Interviewer: The target is the crossover junction endodeoxyribonuclease RuvC, from Bacteria candidate phyla: MVGTGYGLIEPVPAGVVVLDSGVISTSADLPLETRIHWIYDAVRRVLEAHTPTMLVLEDLYAEYRFPRTALLMAHARGVICLAARQCDVTVLALAPAEVKRAVAANGAASKHQVQHSVRRLLKLDALPTPSHVADALALALTGFSRLGGRLT

The starting nanobody, numbered sequentially along its chain, is: QVQLQESGGGLVQAGGSLRLSCTTSGFTSNLYTISWFRQAPGEEREFVGAIAVIGGSTDYADSVEGRFTISRDNAKNTFYLQMNSLKTEDTAVYYCARDDSPAIIRRGARLYAVWGQGTQVTVSS

This is the structural model for those sequences.
Amino acid sequence: MVGTGYGLIEPVPAGVVVLDSGVISTSADLPLETRIHWIYDAVRRVLEAHTPTMLVLEDLYAEYRFPRTALLMAHARGVICLAARQCDVTVLALAPAEVKRAVAANGAASKHQVQHSVRRLLKLDALPTPSHVADALALALTGFSRLGGRLT
Amino acid sequence: QVQLQESGGGLVQAGGSLRLSCTTSGFTSNLYTISWFRQAPGEEREFVGAIAVIGGSTDYADSVEGRFTISRDNAKNTFYLQMNSLKTEDTAVYYCARDDSPAIIRRGARLYAVWGQGTQVTVSS
């Protein structure tokens, strides 16, 4: 995994605003232990800076064979959960279809439909980029909805 | 304590090129991320691009993708923003900013604590 997006949202009387967003990345040339160290460090810094009530992840499922990409994502997910636990932040795992239904009202929504829905819901001037950031914001919005928040 | 200094700004014709430098000092670690932002008059600081020091990963705003390149001098604590095919819309004060994590690239300006003083870039038609 070369990069993963993150997004942090906060409810306000007028809706939901983005407090922070960005990309956490490590070079594919680095050893696994070095890559997961920096992923953990980055996540921990975000959690410590903002003290969110919940961290929302996309759920992973085991494939019949473990391609290299899926295995690396599992390692990254593990250190993200560790950081959340150490910061006493609740973790919520969501399936991709749940996210699409929540933000786009369509469990089969395209990436472009999700990006446009995220821009609309957060009242952004432009589509969120890169797509990893848009996906992270969609996860956060869905988590907010699951807690009883109002998306529209 | 940690200080950033931009240089290399100036006046350039549209279609031209310019290279900005960001020199870092006052460090106890070589593990950080450097980002470039710009601010046109009356606007907020806009993300331009960034480089994560570990692994050299780069990220760019869509408006500059393919025209701007961020690089690092391996022998020095200097980072470059090479700006090619400049447009009048690129006119702004350019800032570099630092995050203490070598793996995180923040697209928003408000969470960076360490900034340079800025260098003016003016692109004439």

All structures and binding effects here are computed predictions, not measurements. What does S101L, in the nanobody's CDR3, do?

Designer: It ranks worse than the starting design, which remains the parent sequence. Leucine replaces a small polar side chain with a larger, greasy one. Neither design has a reliable placement on the target, so contacts cannot explain the difference.

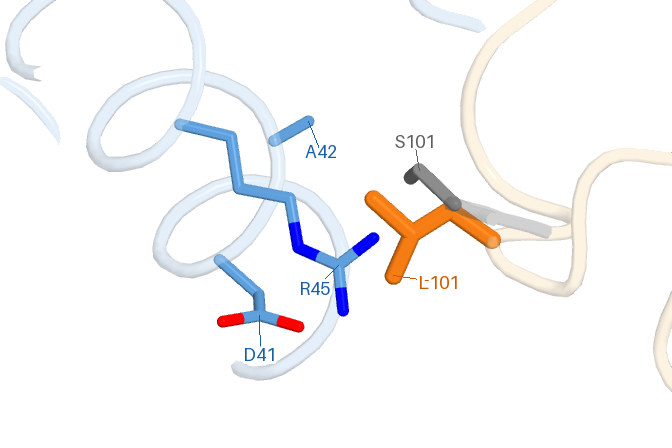
S101L is shown with target D41, A42 and R45, with the old side chain gray, the new one orange and target residues blue. Only one of the repeated predictions is pictured each time, with dashes for its possible hydrogen bonds; the text follows the consensus of the predictions, so the two can differ.

Interviewer: What about I54G, in CDR2?

Designer: The modelled interaction gets weaker. Glycine removes a hydrophobic side chain and loosens the backbone. Either might matter, but the binding geometry is uncertain before and after.

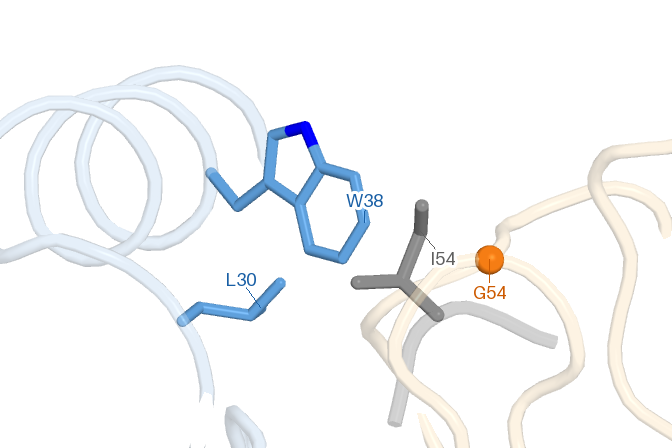
I54G is shown with target L30 and W38.

Interviewer: How does S57T, in the same loop, fare?

Designer: It ranks about level with the parent sequence and is not kept. Threonine retains the hydroxyl and adds a methyl group. This variant does settle into a defined position, but T57 only grazes target V2 and S25.

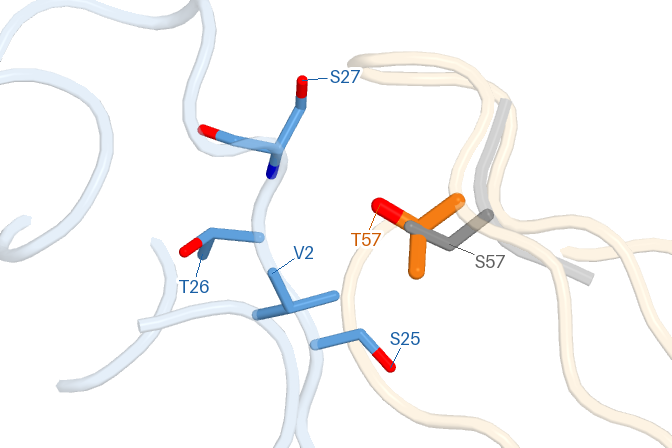
S57T appears with target V2, S25, T26 and S27.

Interviewer: And a large aromatic residue in CDR2, I54W?

Designer: That underperforms in silico, with no dependable pose to inspect. Since both glycine and tryptophan fall behind isoleucine, this position may prefer a medium-sized side chain.

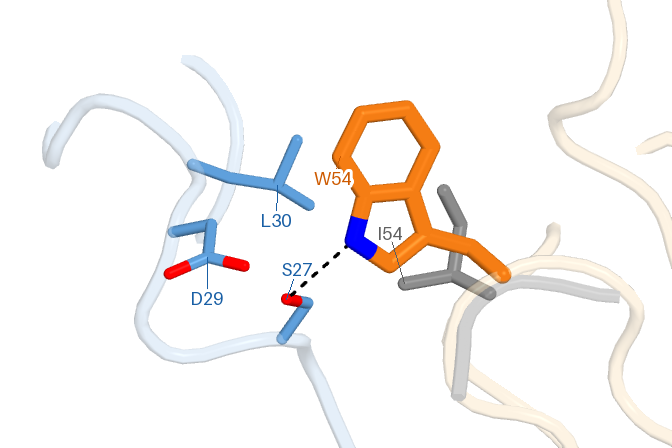
I54W is shown with target S27, D29 and L30, the old binder laid onto the new pose.

Interviewer: What happens with A103P, in CDR3?

Designer: It is computed to be unfavorable. Proline restricts the backbone and removes the amide hydrogen that could donate a hydrogen bond. That is a possible cost, though neither model is certain enough to show it.

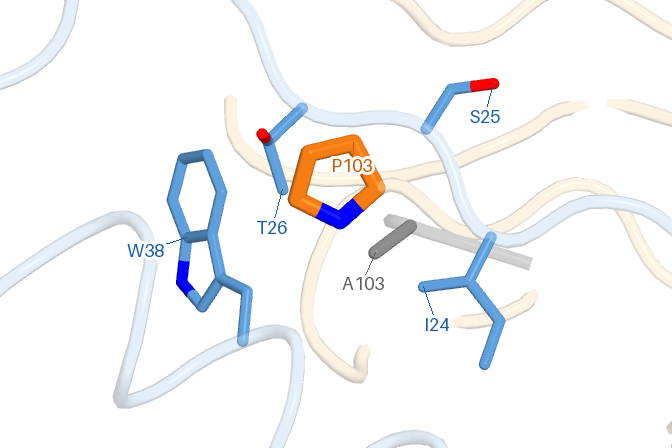
A103P appears with target I24, S25, T26 and W38.

Interviewer: What does L31F/I54Y do across CDR1 and CDR2?

Designer: The pair ranks worse. Both aliphatic side chains become bulkier rings, and the nanobody still has no convincing placement. The effects of the two mutations cannot be separated.

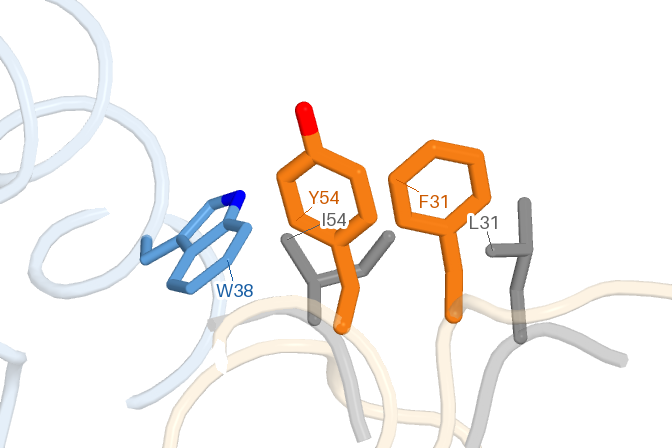
L31F/I54Y is shown with target W38, the old binder laid onto the new pose.

Interviewer: And S57R/R106W, in CDR2 and CDR3?

Designer: It is predicted to destabilize the complex. CDR2 gains a positive charge, while CDR3 trades one for an aromatic ring. Either could be responsible, and there are no trustworthy contacts to decide between them.

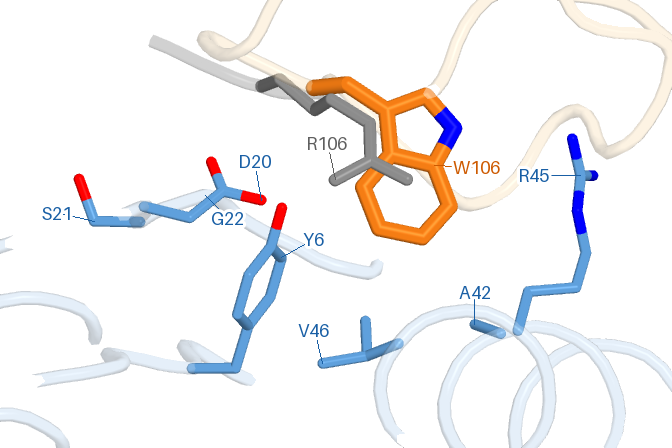
R106W appears with target Y6, D20, S21, G22, A42, R45 and V46.

Interviewer: How about I54W/S101R?

Designer: This variant also underperforms in silico, with its pose unresolved. I54W is already unfavorable alone, so the result says little about the long, charged arginine. The parent sequence is still the starting design.

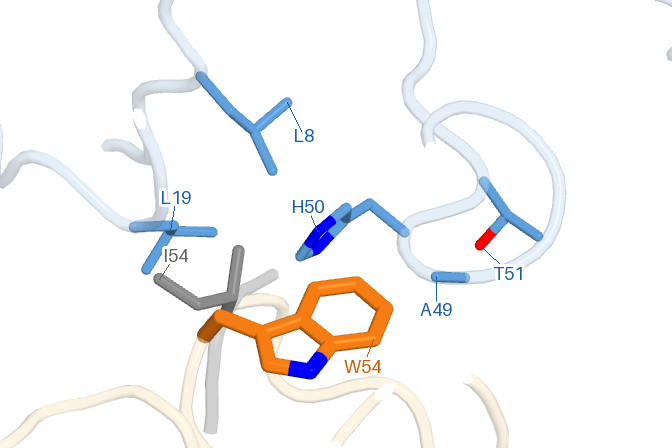
I54W is shown with target L8, L19, A49, H50 and T51, the old binder laid onto the new pose.

Interviewer: What does I105M do in CDR3?

Designer: The modelled interaction gets stronger, and this becomes the parent sequence. The previously uncertain pose is now defined, with a hydrogen bond between the backbones of binder M105 and target V23, a strand residue. Isoleucine has the same backbone groups, so the benefit is presumably indirect. Flexible, unbranched methionine may let the loop lie against the strand more easily.

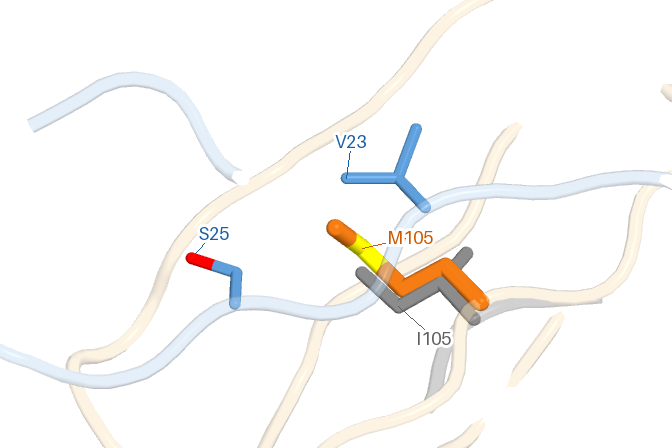
I105M appears with target V23 and S25.

Interviewer: On that background, what about D100N/R107V, both in CDR3?

Designer: It outperforms the parent sequence in silico, and both mutations are carried forward. Binder position 100 loses its negative charge but only brushes target R45 either way. Binder R107 hydrogen-bonds to target T129, including its backbone. V107 gives that up, keeps the backbone pairing with target S21, and nestles against target S21, G22 and V133.

Elsewhere, binder F47 and D59 come to rest on target P130, and binder D62 gains a hydrogen bond to target Q115. Compact, strand-favoring valine may let the nanobody sit closer, although neither mutation is assessed alone.

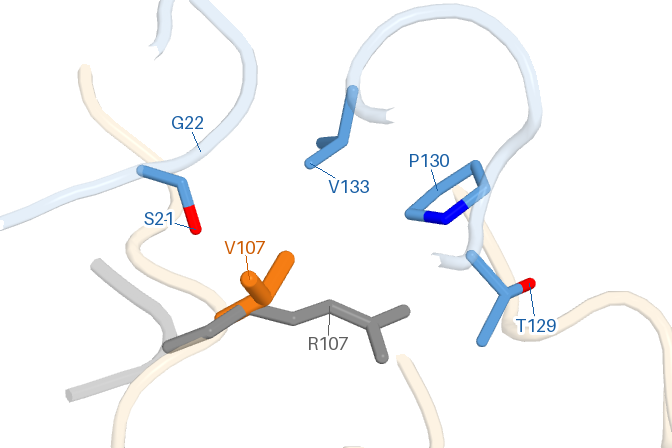
R107V is shown with target S21, G22, T129, P130 and V133.

Interviewer: What about the neighboring mutation R106Q?

Designer: It ranks far worse. Binder R106 forms a salt bridge with target D20 in the parent sequence, whereas the variant has no reliable pose. Glutamine is polar but neutral, which suggests that the positive charge matters beside this aspartate.

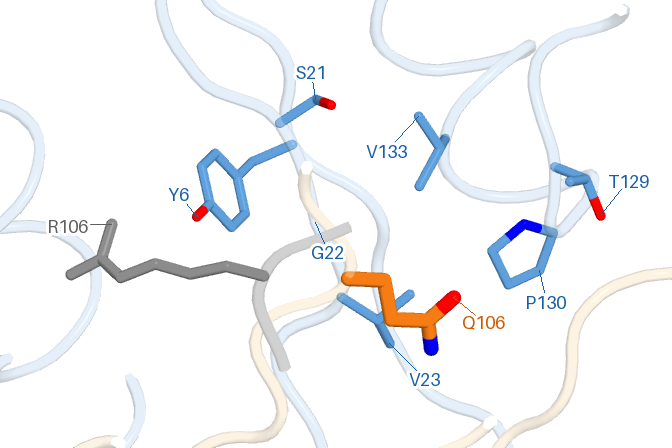
R106Q is laid onto the earlier design's pose, with target Y6, S21, G22, V23, T129, P130 and V133.

Interviewer: How does S101K fare?

Designer: The modelled interaction gets much weaker. Binder S101 sits against R45 on a target helix, and with lysine the placement becomes uncertain. A long, positive side chain could crowd or repel that arginine. Neutral leucine is also unfavorable in the starting design, so size may be the shared problem.

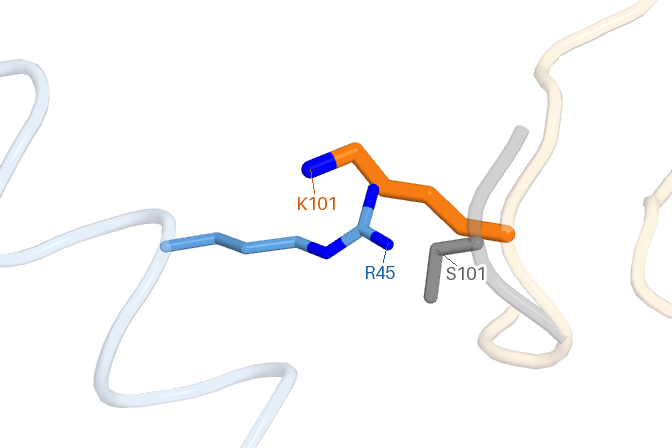
S101K is laid onto the earlier design's pose, with target R45.

Interviewer: And I104W, further along CDR3?

Designer: It is predicted to destabilize the complex severely. Binder I104 fits against target Y6, on a strand, and A42, on a helix. Tryptophan is hydrophobic too, but probably too large for that space, and no clear binding arrangement survives.

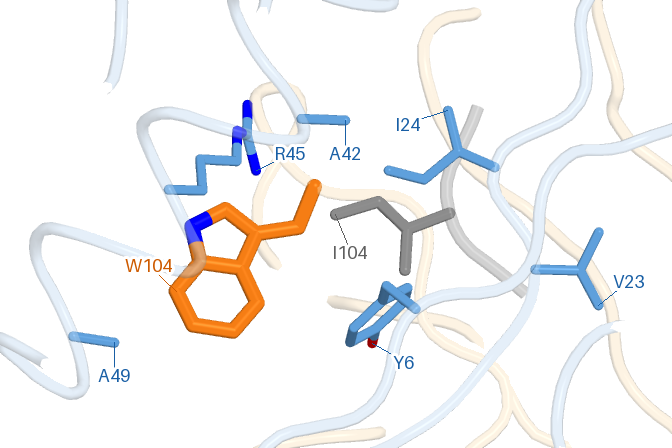
I104W is laid onto the earlier design's pose, with target Y6, V23, I24, A42, R45 and A49.

Interviewer: What comes of I54P/A113D, in CDR2 and CDR3?

Designer: The pair is computed to be highly unfavorable, and the pose loses definition. In the parent sequence, binder I54 leans on target W38, while binder A113 has no consistent target contact. Proline may spoil the hydrophobic fit, or aspartate may disturb the shape of CDR3, or both.

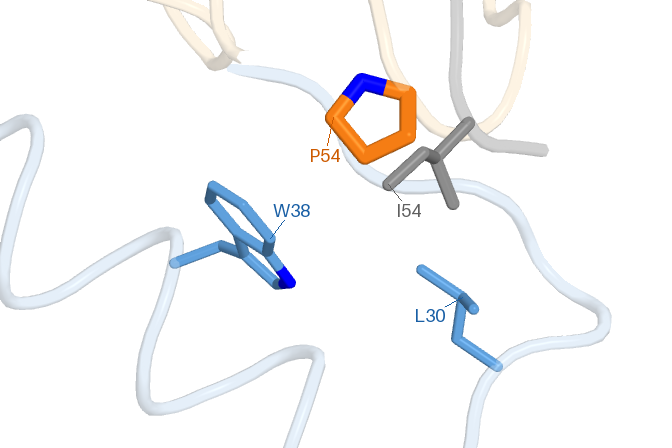
I54P appears with target L30 and W38.

Interviewer: What about S57F/P102Q, in those same loops?

Designer: It underperforms badly in silico. Binder S57 only skims target M1, S25, T26 and S27, while binder P102 lies against target W38. The variant cannot be placed with confidence. Glutamine gives up proline's rigid ring, a good partner for an aromatic surface, and phenylalanine may crowd CDR2, but their shares of the loss are unknown.

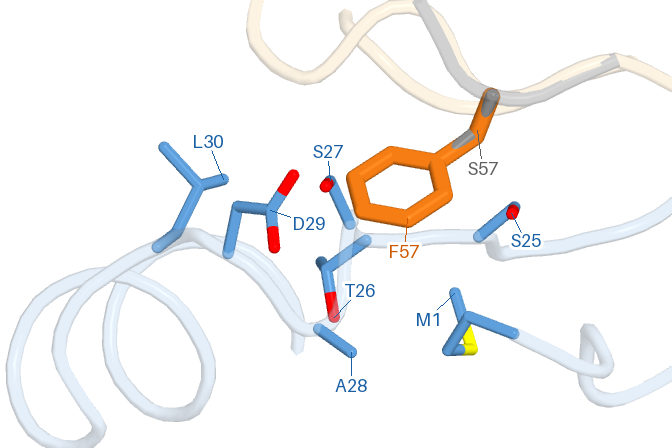
S57F is laid onto the earlier design's pose, with target M1 and S25 through L30.

Interviewer: And G55Y/I104P?

Designer: That ranks far worse too, with no settled pose. Binder G55, in CDR2, lightly touches target S27 and may have no room for tyrosine. Proline at binder position 104 could both lose the packing against target Y6 and A42 and distort the backbone that runs along the target strand. Neither explanation is isolated here.

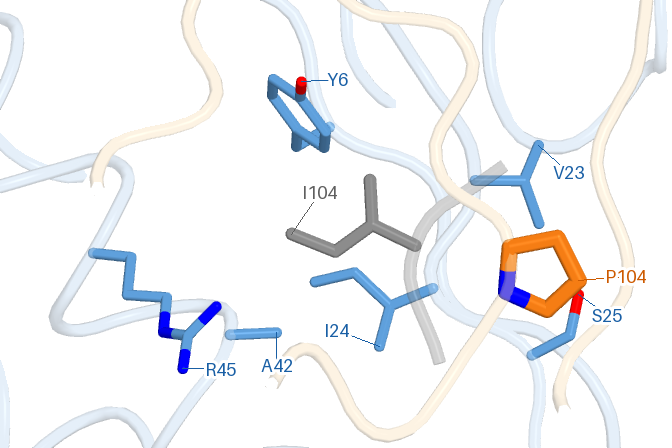
I104P is shown with target Y6, V23, I24, S25, A42 and R45.

Interviewer: What does A103V do?

Designer: The modelled interaction is essentially unchanged, so alanine stays. Both residues make a backbone hydrogen bond to the backbone of target S25. Valine adds packing against target S25, T26 and W38, and binder R110 gains a hydrogen bond to the backbone of target L19. These extra contacts bring no clear gain, for reasons the structure leaves open. That valine is tolerated, while proline is unfavorable in the starting design, suggests the backbone matters most here.

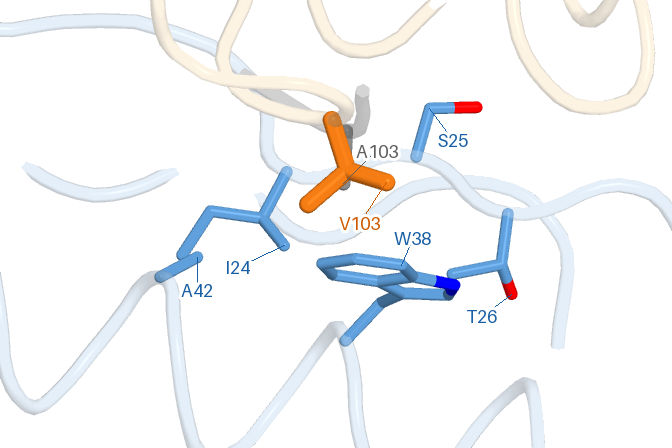
A103V appears with target I24, S25, T26, W38 and A42.

Interviewer: How does D59Q, in CDR2, fare?

Designer: It is predicted to stabilize the complex and is kept. Binder D59 rests on target P130, whereas Q59 lies against target V23. Both partners are nonpolar, so a longer, neutral side chain may suit this patch by avoiding the cost of partly burying a charge.

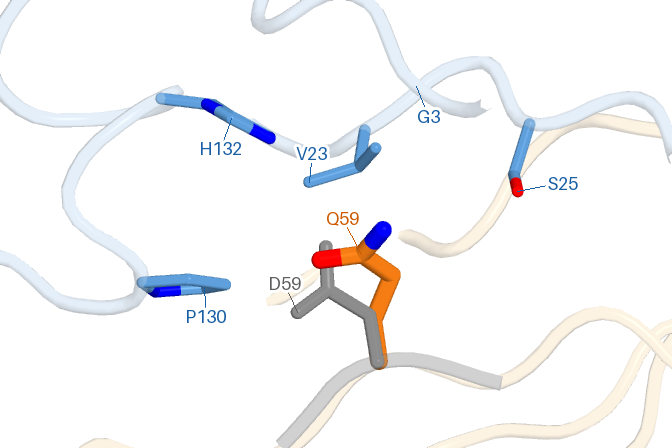
D59Q is shown with target G3, V23, S25, P130 and H132.

Interviewer: Which design ranks best overall?

Designer: The one carrying D59Q/D100N/I105M/R107V. It ranks far better than the start and has a confidently predicted interface. Its sequence is: QVQLQESGGGLVQAGGSLRLSCTTSGFTSNLYTISWFRQAPGEEREFVGAIAVIGGSTQYADSVEGRFTISRDNAKNTFYLQMNSLKTEDTAVYYCARDNSPAIMRVGARLYAVWGQGTQVTVSS

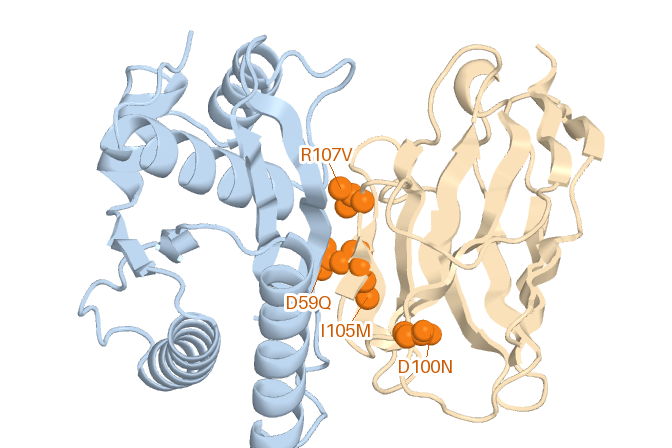
The whole final complex shows the target in pale blue and the binder in pale orange, with side chains that differ from the start as orange spheres.

Interviewer: So what does this target want from a binder?

Designer: The predictions favor a CDR3 that runs along the target's strand, with the backbones of binder A103, M105 and V107 hydrogen-bonded to those of target S25, V23 and S21. Along that stretch, they favor alanine or valine at 103, a medium hydrophobe at 104 against target Y6 and A42, methionine at 105, and arginine at 106 for target D20. Compact valine at 107 is favored together with N100, and a small residue at 101 suits target R45.

Around that core, binder L31, I54 and P102 give target W38 nonpolar partners. Neutral binder Q59 covers target V23, and binder S57 hydrogen-bonds to target S25. From the framework, F47 meets target P130, and D62 hydrogen-bonds to target Q115 and T129.

The predictions argue against bulk at binder positions 101 and 104, glycine or tryptophan at 54, proline in the strand-pairing stretch, and loss of the charge at 106. They appear to reward side chains that fit while preserving the backbone pairing, and extra contacts alone are not enough.